An exposed loop isoleucine marks this site on the target, an RNA pseudouridine synthase from Planctomycetota. The starting design, a 71-residue minibinder, surrounds it with side chains from three of its four helices. Every gain, loss or lack of change described here is a computed estimate, and the structures too are modelled, not measured.

Target: MVDPCNGNSSGRTLPNTIGILFADEHLVVVDKPAGIPSVPARSPNDPSSVITQLTSEWGFLEAVHRLDRDTSGLLILARNLQSRTFLGKAFESRSVHKRYLSVVHGSLPDTEGVVHLPLADDPSRPPRKRIDPILGRRAASRWRQIAQKTTVAGLLSLLELEPITGRSHQLRAHLAWLGTPIVGDRLYDNTTRTSTKLKGVATRLALHAAWISFPHPANPSRIELSCQVAAIDPWTIFSAAVRDWN

Starting binder: SKKEQLMELAEIMQTANKKREKEIIEEIEKRGLEKELKELWKKKNGISDEEFEEMYKFTKKTFKFVTDKDN

A model of the two together, with the target as the first chain:
């Protein structure tokens, strides 16, 4: 029924329905909409988190990883402490595999590649991260260019991304540093002045956790799930390529 | 010493913009500090020699691709 945590900071909008893609007694996997936090937010102006919205129906839920507020897609929630511990270890051992889709400004020089660029906090511009090849923490992201299209807003590319490590803002910071910031990225798309004229094309970060594979906490099987991107710009610019992506 | 030179560059890197980052990476090569950088990365990040070589190669390749925002 009625969501008791209806204080969305974005004002009067269409309901954000959190899709349930898998559920059993151990875990829930959801399709997080863009614009809401994974876990309870620090800011009182933020919308209710995925966990807050689901707790009344599902009881105990705890995140084992998180997506940024504006990132959409697959998010795993543990339903008990044993599952949280198991899934946490699966992330630490890199037994969880993830694929993202993203629309970026510009293009990369090759069809595919790996970004190995250490990341650190940017103390002059929090909450941003920065590339620091001397003192940063290990961060690596694999990318593959799926499609490109010249638009009135310039050249855009659809990318598949695999975070090899899981640093905060990793994909966003890596792509921005490469000169291909994610469309709609309010933190990193503003690092060049050219990005302001493209913000009106998309109001949301075009980054979607589209596929995940991970071990089940209670039996020897793996769970593999996909979820579709939203049927809105800039994703609709690449509708055929997104439909064919597997 | 070369280690001290690398740490001086590391201090500058912490507040560098992208143009300055590129200059620092070029300076590491100019001063021959790659061995010191590799040892620091291996110690701090737990990476192999192969991981360092790939990261460093990609960093150099990417800097040739990425343009300075001031140009």
């Amino acid at each position: 029924m009625v969501d008791p945590c209806n204080g969305n900071s974005s004002g009067r909008t269409l309901p954000n329905t959190i899709g349930i893609l898998f559920a059993d007694e151990h875990l829930v996997v959801v399709d997080k909409p863009a614009g809401i936090p994974s876990v309870p937010a620090r800011s009182p102006n933020d919308p209710s988190s995925v966990i807050t919205q689901l707790t009344s129906e599902w009881g105990f839920l705890e995140a084992v990883h998180r997506l940024d507020r504006d990132t959409s897609g697959l998010l795993i929630l543990a339903r008990n402490l044993q599952s949280r511990t198991f899934l946490g270890k699966a992330f630490e051992s890199r037994s969880v595999h993830k694929r993202y889709l993203s629309v970026v400004h510009g293009s990369l020089p090759d069809t595919e590649g790996v970004v190995h660029l250490p990341l650190a906090d940017d103390p002059s511009r929090p909450p941003r991260k920065r590339i620091d090849p001397i003192l940063g923490r290990r961060a690596a992201s694999r990318w593959r260019q799926i499609a490109q299209k010249t638009t009135v807003a310039g050249l855009l590319s659809l990318l598949e991304l695999e975070p090899i490590t899981g640093r905060s803002h990793q994909l966003r910071a890596h792509l921005a540093w490469l000169g291909t910031p994610i469309v709609g990225d309010r933190l990193y798309d503003n690092t060049t002045r050219t990005s302001t004229k493209l913000k009106g094309v998309a109001t949301r970060l075009a980054l979607h956790a589209a596929w995940i594979s991970f071990p089940h906490p209670a039996n020897p099987s793996r769970i593999e799930l996909s979820c579709q991107v939203a049927a809105i710009d800039p994703w609709t610019i690449f509708s055929a390529a997104v439909r064919d992506w597997n | 010493s070369k280690k001290e030179q690398l740490m001086e560059l590391a201090e500058i890197m912490q507040t560098a913009n992208k143009k300055r980052e590129k200059e620092i990476i070029e300076e590491i090569e100019k001063r021959g500090l790659e061995k010191e950088l590799k040892e620091l990365w291996k110690k701090k990040n737990g990476i192999s020699d192969e991981e360092f070589e790939e990261m460093y190669k990609f960093t150099k390749k990417t800097f040739k691709f990425v343009t300075d925002k001031d140009n």

That isoleucine is target I134, flanked by P133 and L135. The binder also reaches target W177, R138 and the strand around H116. Each mutant is built on the incumbent, the best design so far, and compared with it.

## Mutant 1: L9M, E21D, L40H

This combination is predicted to diminish binding. In the starting binder, L9 only grazes target I134, L40 rests against it, and E21 hydrogen-bonds to target W177. The mutant has no reliable pose, so the cause is uncertain. A shorter acid may fall short of W177, and a polar histidine may suit I134 poorly.

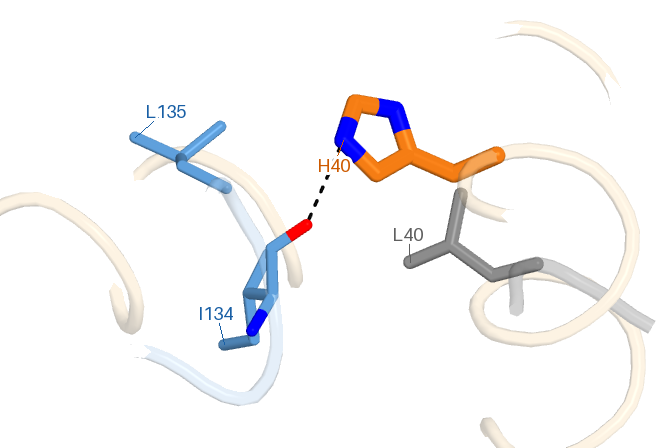
Binder L40H beside target I134 and L135, with the old side chain gray, the new one orange and target residues blue. Throughout, dashed lines are the polar contacts of just the one model drawn; a bond that most other predictions lack is treated as absent in the text.

## Mutant 2: K44I, K61I

A large boost to binding is predicted, and this pair is carried forward. Binder position 44 touches target L135 as either residue, while position 61 has no persistent target contact before or after. Isoleucine plausibly gives L135 a hydrophobic partner without bringing a charge along, although neither mutation is tested alone.

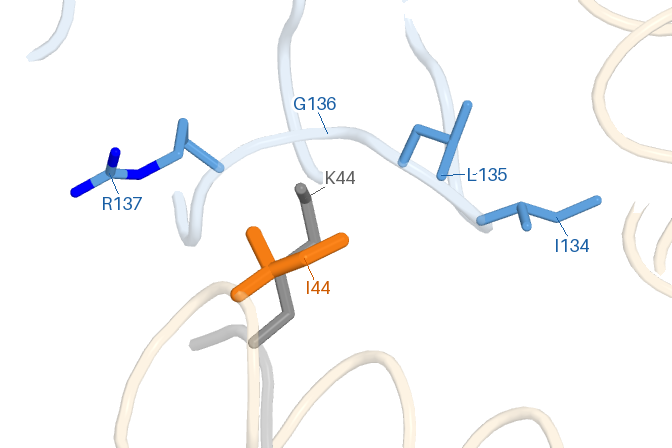
Binder K44I near target I134, L135, G136 and R137.

## Mutant 3: M13Q, F65G

Together these are predicted to diminish binding sharply. Binder M13 lies against target D132 and P133; glutamine keeps P133 but trades D132 for a hydrogen bond to the I131 backbone. Glycine at binder 65 gives up the contact with target P109 and may loosen helix 4. The new hydrogen bond apparently cannot repay those losses.

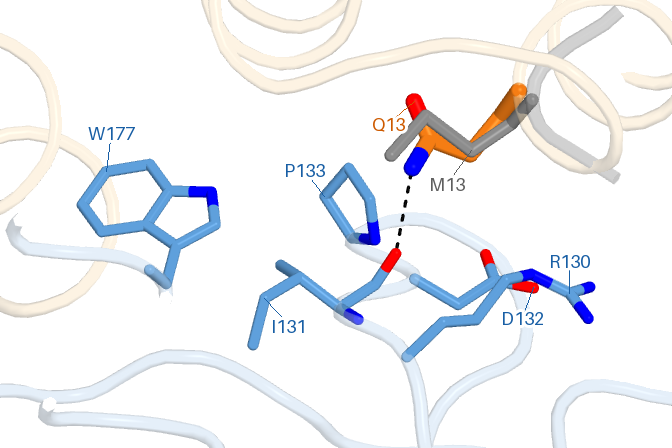
Binder M13Q with target R130 through P133 and W177.

## Mutant 4: T62F

Predicted binding diminishes greatly with this single mutation. Binder T62 sits against target V115 and L117, and phenylalanine keeps both while adding W177. However, binder T59 loses its hydrogen bond to the target H116 backbone, and binder M13 and L40 lose contacts with the target loop. The ring probably fits only by shifting the binder.

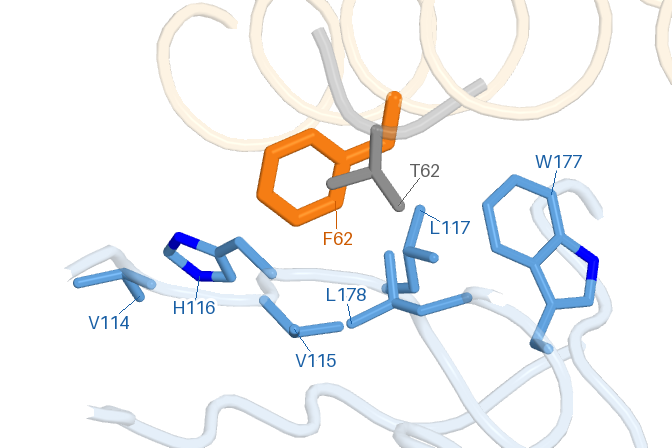
Binder T62F facing target V115, L117 and W177.

## Mutant 5: A10L

Leucine here is predicted to diminish binding severely. Binder A10, on helix 1, tucks against target I134 and L135. The mutant cannot be placed with confidence, but a reasonable inference is that this spot has room for little more than a methyl group.

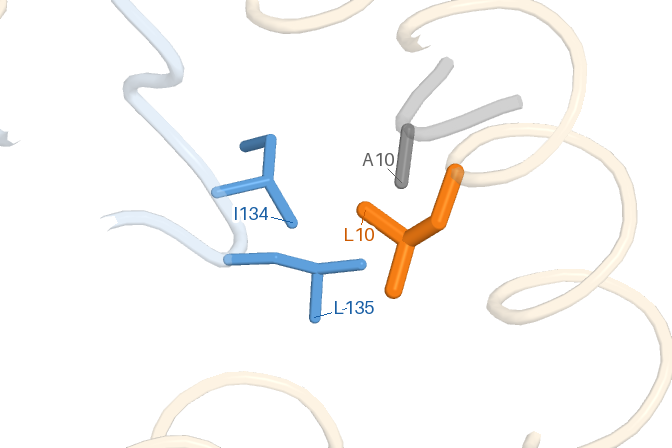
Binder A10L next to target I134 and L135.

## Mutant 6: M13I, L40M

The prediction is for greatly diminished binding. In the incumbent, M13 meets target D132 and P133, and L40 meets target L135; the mutant's contacts are unresolved. Both replacements are hydrophobic, which points toward shape as the problem. For example, isoleucine branches close to the backbone and lacks methionine's reach.

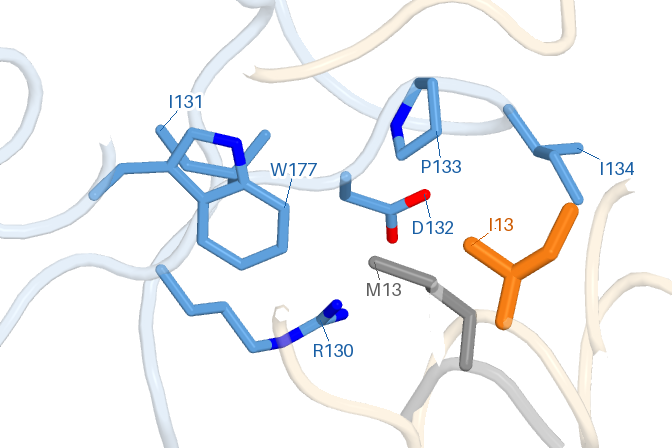
Binder M13I, overlaid on the incumbent's pose, near target D132, P133 and I134.

## Mutant 7: M55D

This mutation is predicted to boost binding strongly and joins the incumbent. Binder M55, on helix 4, leans on target R138, whereas aspartate forms a salt bridge with it. Pairing opposite charges is the likely source of the gain, which comes even though binder F65 slips away from target P109.

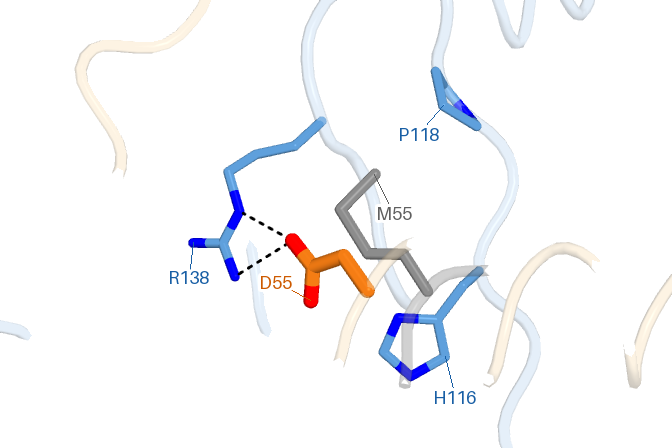
Binder M55D with target H116, P118 and R138.

## Mutant 8: M13L, W41L

The two leucines are predicted to diminish binding substantially. Binder M13 spans target D132 through I134, while W41 covers target P118 and P133 and hydrogen-bonds to the P133 backbone. No trustworthy pose emerges. Leucine has neither tryptophan's broad face nor its side-chain donor, but either mutation could be responsible.

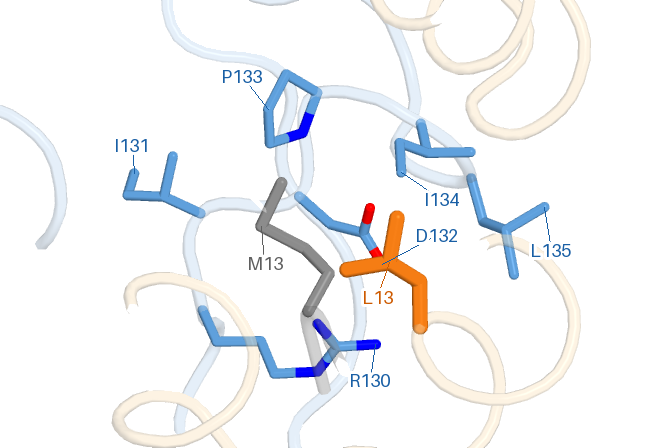
Binder M13L, superimposed on the incumbent's pose, beside target R130 through L135.

## Mutant 9: K18R, E21S, F58M

Predicted binding is essentially unchanged, so the incumbent stays. Arginine at binder 18 preserves lysine's contact with target W177 and the hydrogen bond to its backbone. Methionine at 58 touches target H116 as phenylalanine does. Serine at 21 loses both the W177 hydrogen bond and the contact with target I131, suggesting that these are dispensable or offset by the other changes.

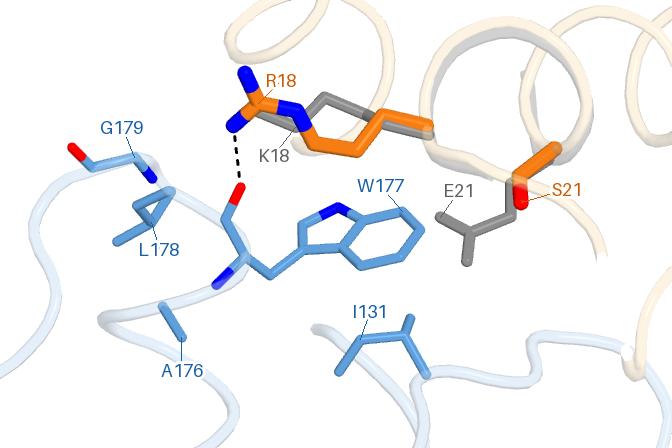
Binder K18R and E21S around target I131 and W177.

## Mutant 10: L40Y, F58V, F63V

Binding is predicted to diminish steeply. The incumbent's L40 contacts target I134 and L135, its F58 contacts H116, and its F63 bridges L117, P133 and W177. With no dependable pose, one can only suspect that the valines leave gaps along helix 4, or that tyrosine crowds the target loop.

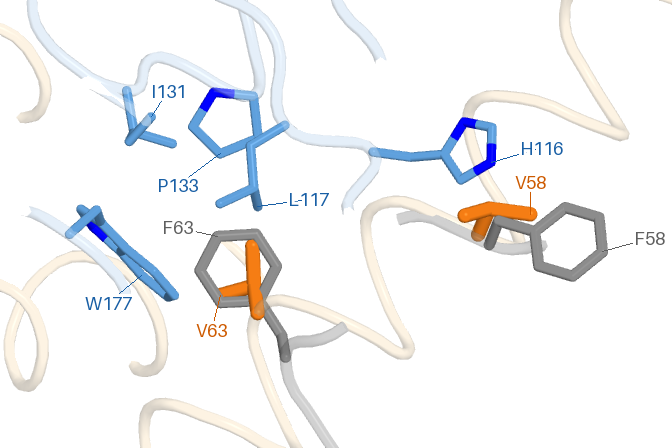
Binder F63V and F58V opposite target H116, L117, P133 and W177.

## Mutant 11: I25M, I61K, F65Y

These three are predicted to boost binding, and all are kept. The incumbent's F65 has no lasting target contact, but tyrosine settles against target P109 and L178 and hydrogen-bonds to D110. Binder 25 still touches target P133, and 61, back to lysine, still has no steady partner. A ring with a hydroxyl suits this mix of nonpolar and acidic neighbours, though its contribution is not isolated.

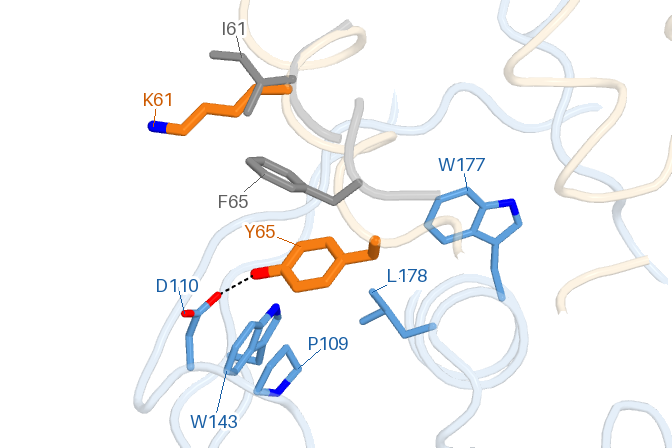
Binder F65Y and I61K with target P109, D110 and L178.

## Mutant 12: T62F

On the updated incumbent, this mutation is again predicted to diminish binding, though less severely. Binder T62 now touches target V115, L117 and W177 and hydrogen-bonds to the H116 backbone. Phenylalanine adds target L178 but forfeits that bond, and binder F63 loses target L117. Once more, bulk seems to disturb the fit along the strand.

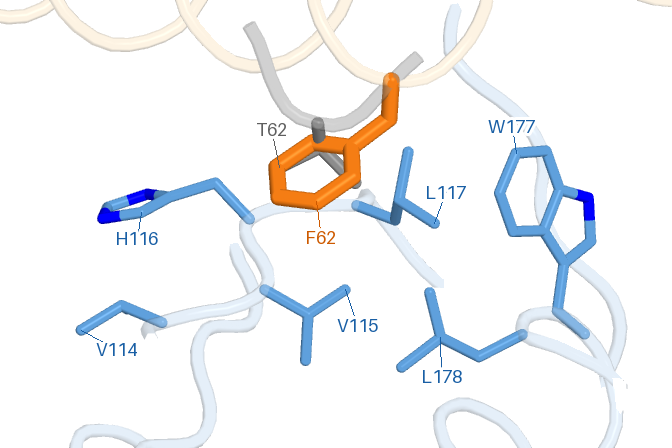
Binder T62F amid target V114 through L117, W177 and L178.

## Mutant 13: L37K, N45Y, F58W

This set is predicted to diminish binding heavily. In the incumbent, L37 touches target I134, F58 touches H116, and N45 lies along R137 and R138, hydrogen-bonding to the R138 backbone. The mutant's placement is uncertain. A charge beside I134, loss of the asparagine bond and oversized rings are all possible causes.

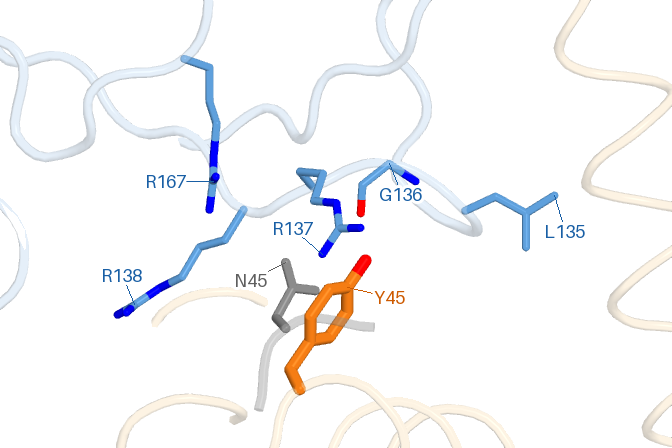
Binder N45Y, mapped onto the incumbent's pose, near target R137 and R138.

## Mutant 14: L6V, A10S, I47Y

Much diminished binding is predicted here. Valine at binder 6 hardly reaches target I134, which leucine contacts. Serine at 10 keeps alanine's contacts but puts a hydroxyl against nonpolar target I134 and L135. Tyrosine at binder loop position 47 retains contact with target R138 and adds a hydrogen bond, so poorer packing around I134 may outweigh that addition.

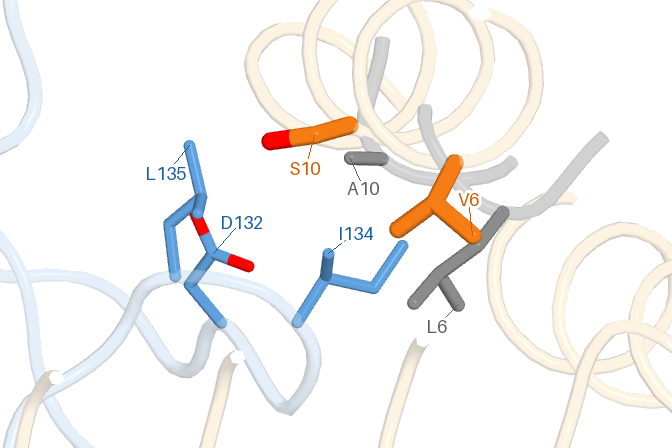
Binder A10S and L6V beside target D132, I134 and L135.

## Mutant 15: D55F, T59I

The pair is predicted to diminish binding by a wide margin. Binder 55 exchanges its salt bridge to target R138 for packing against H116 and R138. Binder 59 exchanges its hydrogen bond to the target H116 backbone for contacts with P118 and P133. As mutant 7 suggests, polar pairing appears more valuable here than hydrophobic surface.

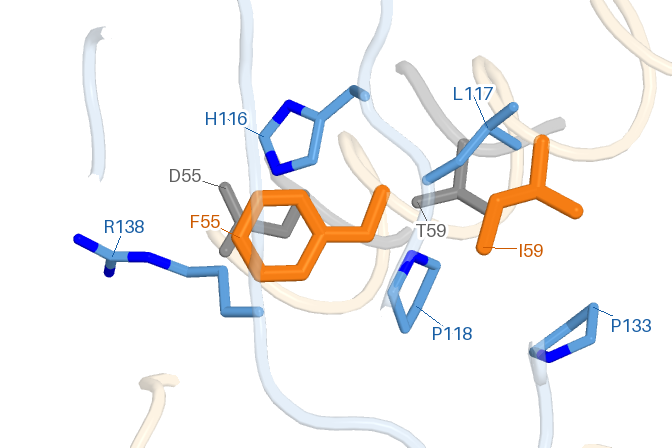
Binder T59I and D55F with target H116, P118, P133 and R138.

## Mutant 16: Q14K, T62Y

These mutations are predicted to diminish binding. Binder 14 contacts target R130 either way. Tyrosine at 62 gains hydrogen bonds to target W143 and the V114 backbone, but loses threonine's H116 bond and L117 contact. Binder Y65 also loses its bond to target D110. This fits both T62F results, although Q14K may contribute.

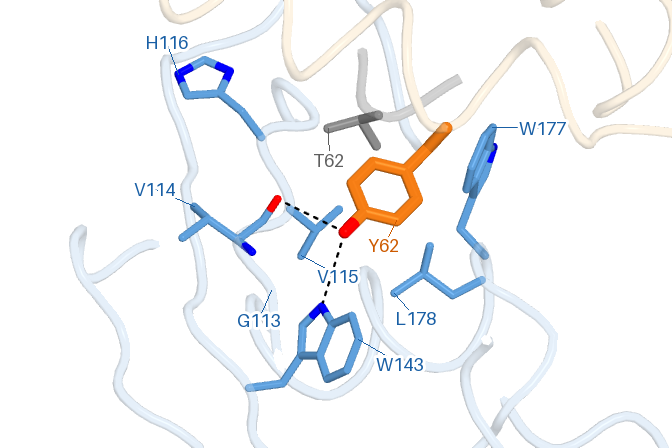
Binder T62Y among target V114, H116, W143 and W177.

## What the target wants

The best design overall is mutant 11, which differs from the start by I25M, K44I, M55D and F65Y. It is predicted to bind far better than the start, with a confidently modelled interface.

Final binder: SKKEQLMELAEIMQTANKKREKEIMEEIEKRGLEKELKELWKKINGISDEEFEEDYKFTKKTFKYVTDKDN

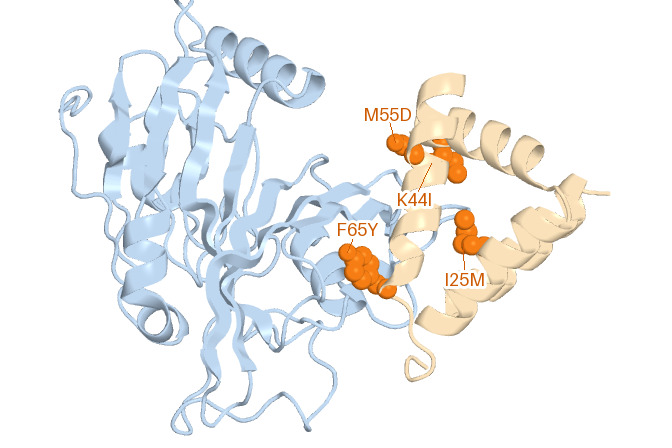
The final complex, with the target pale blue, the binder pale orange and side chains that differ from the start as orange spheres.

The predictions favor a snug hydrophobic cradle for target P133, I134 and L135, built from binder L6, A10, M13, M25, I28, L37, L40, W41 and I44. Position 10 does best as alanine. Every mutant that changes M13, L40 or W41 fares worse, though always with other mutations present.

Beside that cradle, they favor specific polar partners: aspartate at binder 55 for target R138, asparagine at 45 for the R138 backbone, and threonines at 59 and 62 for the H116 backbone. Aromatics complete helix 4, with binder F63 against target L117, P133 and W177, and binder Y65 reaching P109, D110 and L178. Binder positions 18, 21 and 58 appear to allow some variation.

The changes to avoid, by these predictions, are bulk at binder 10, aromatic rings at 62, polar or charged groups against target I134, and hydrophobic replacements for the polar pair at binder 55 and 59.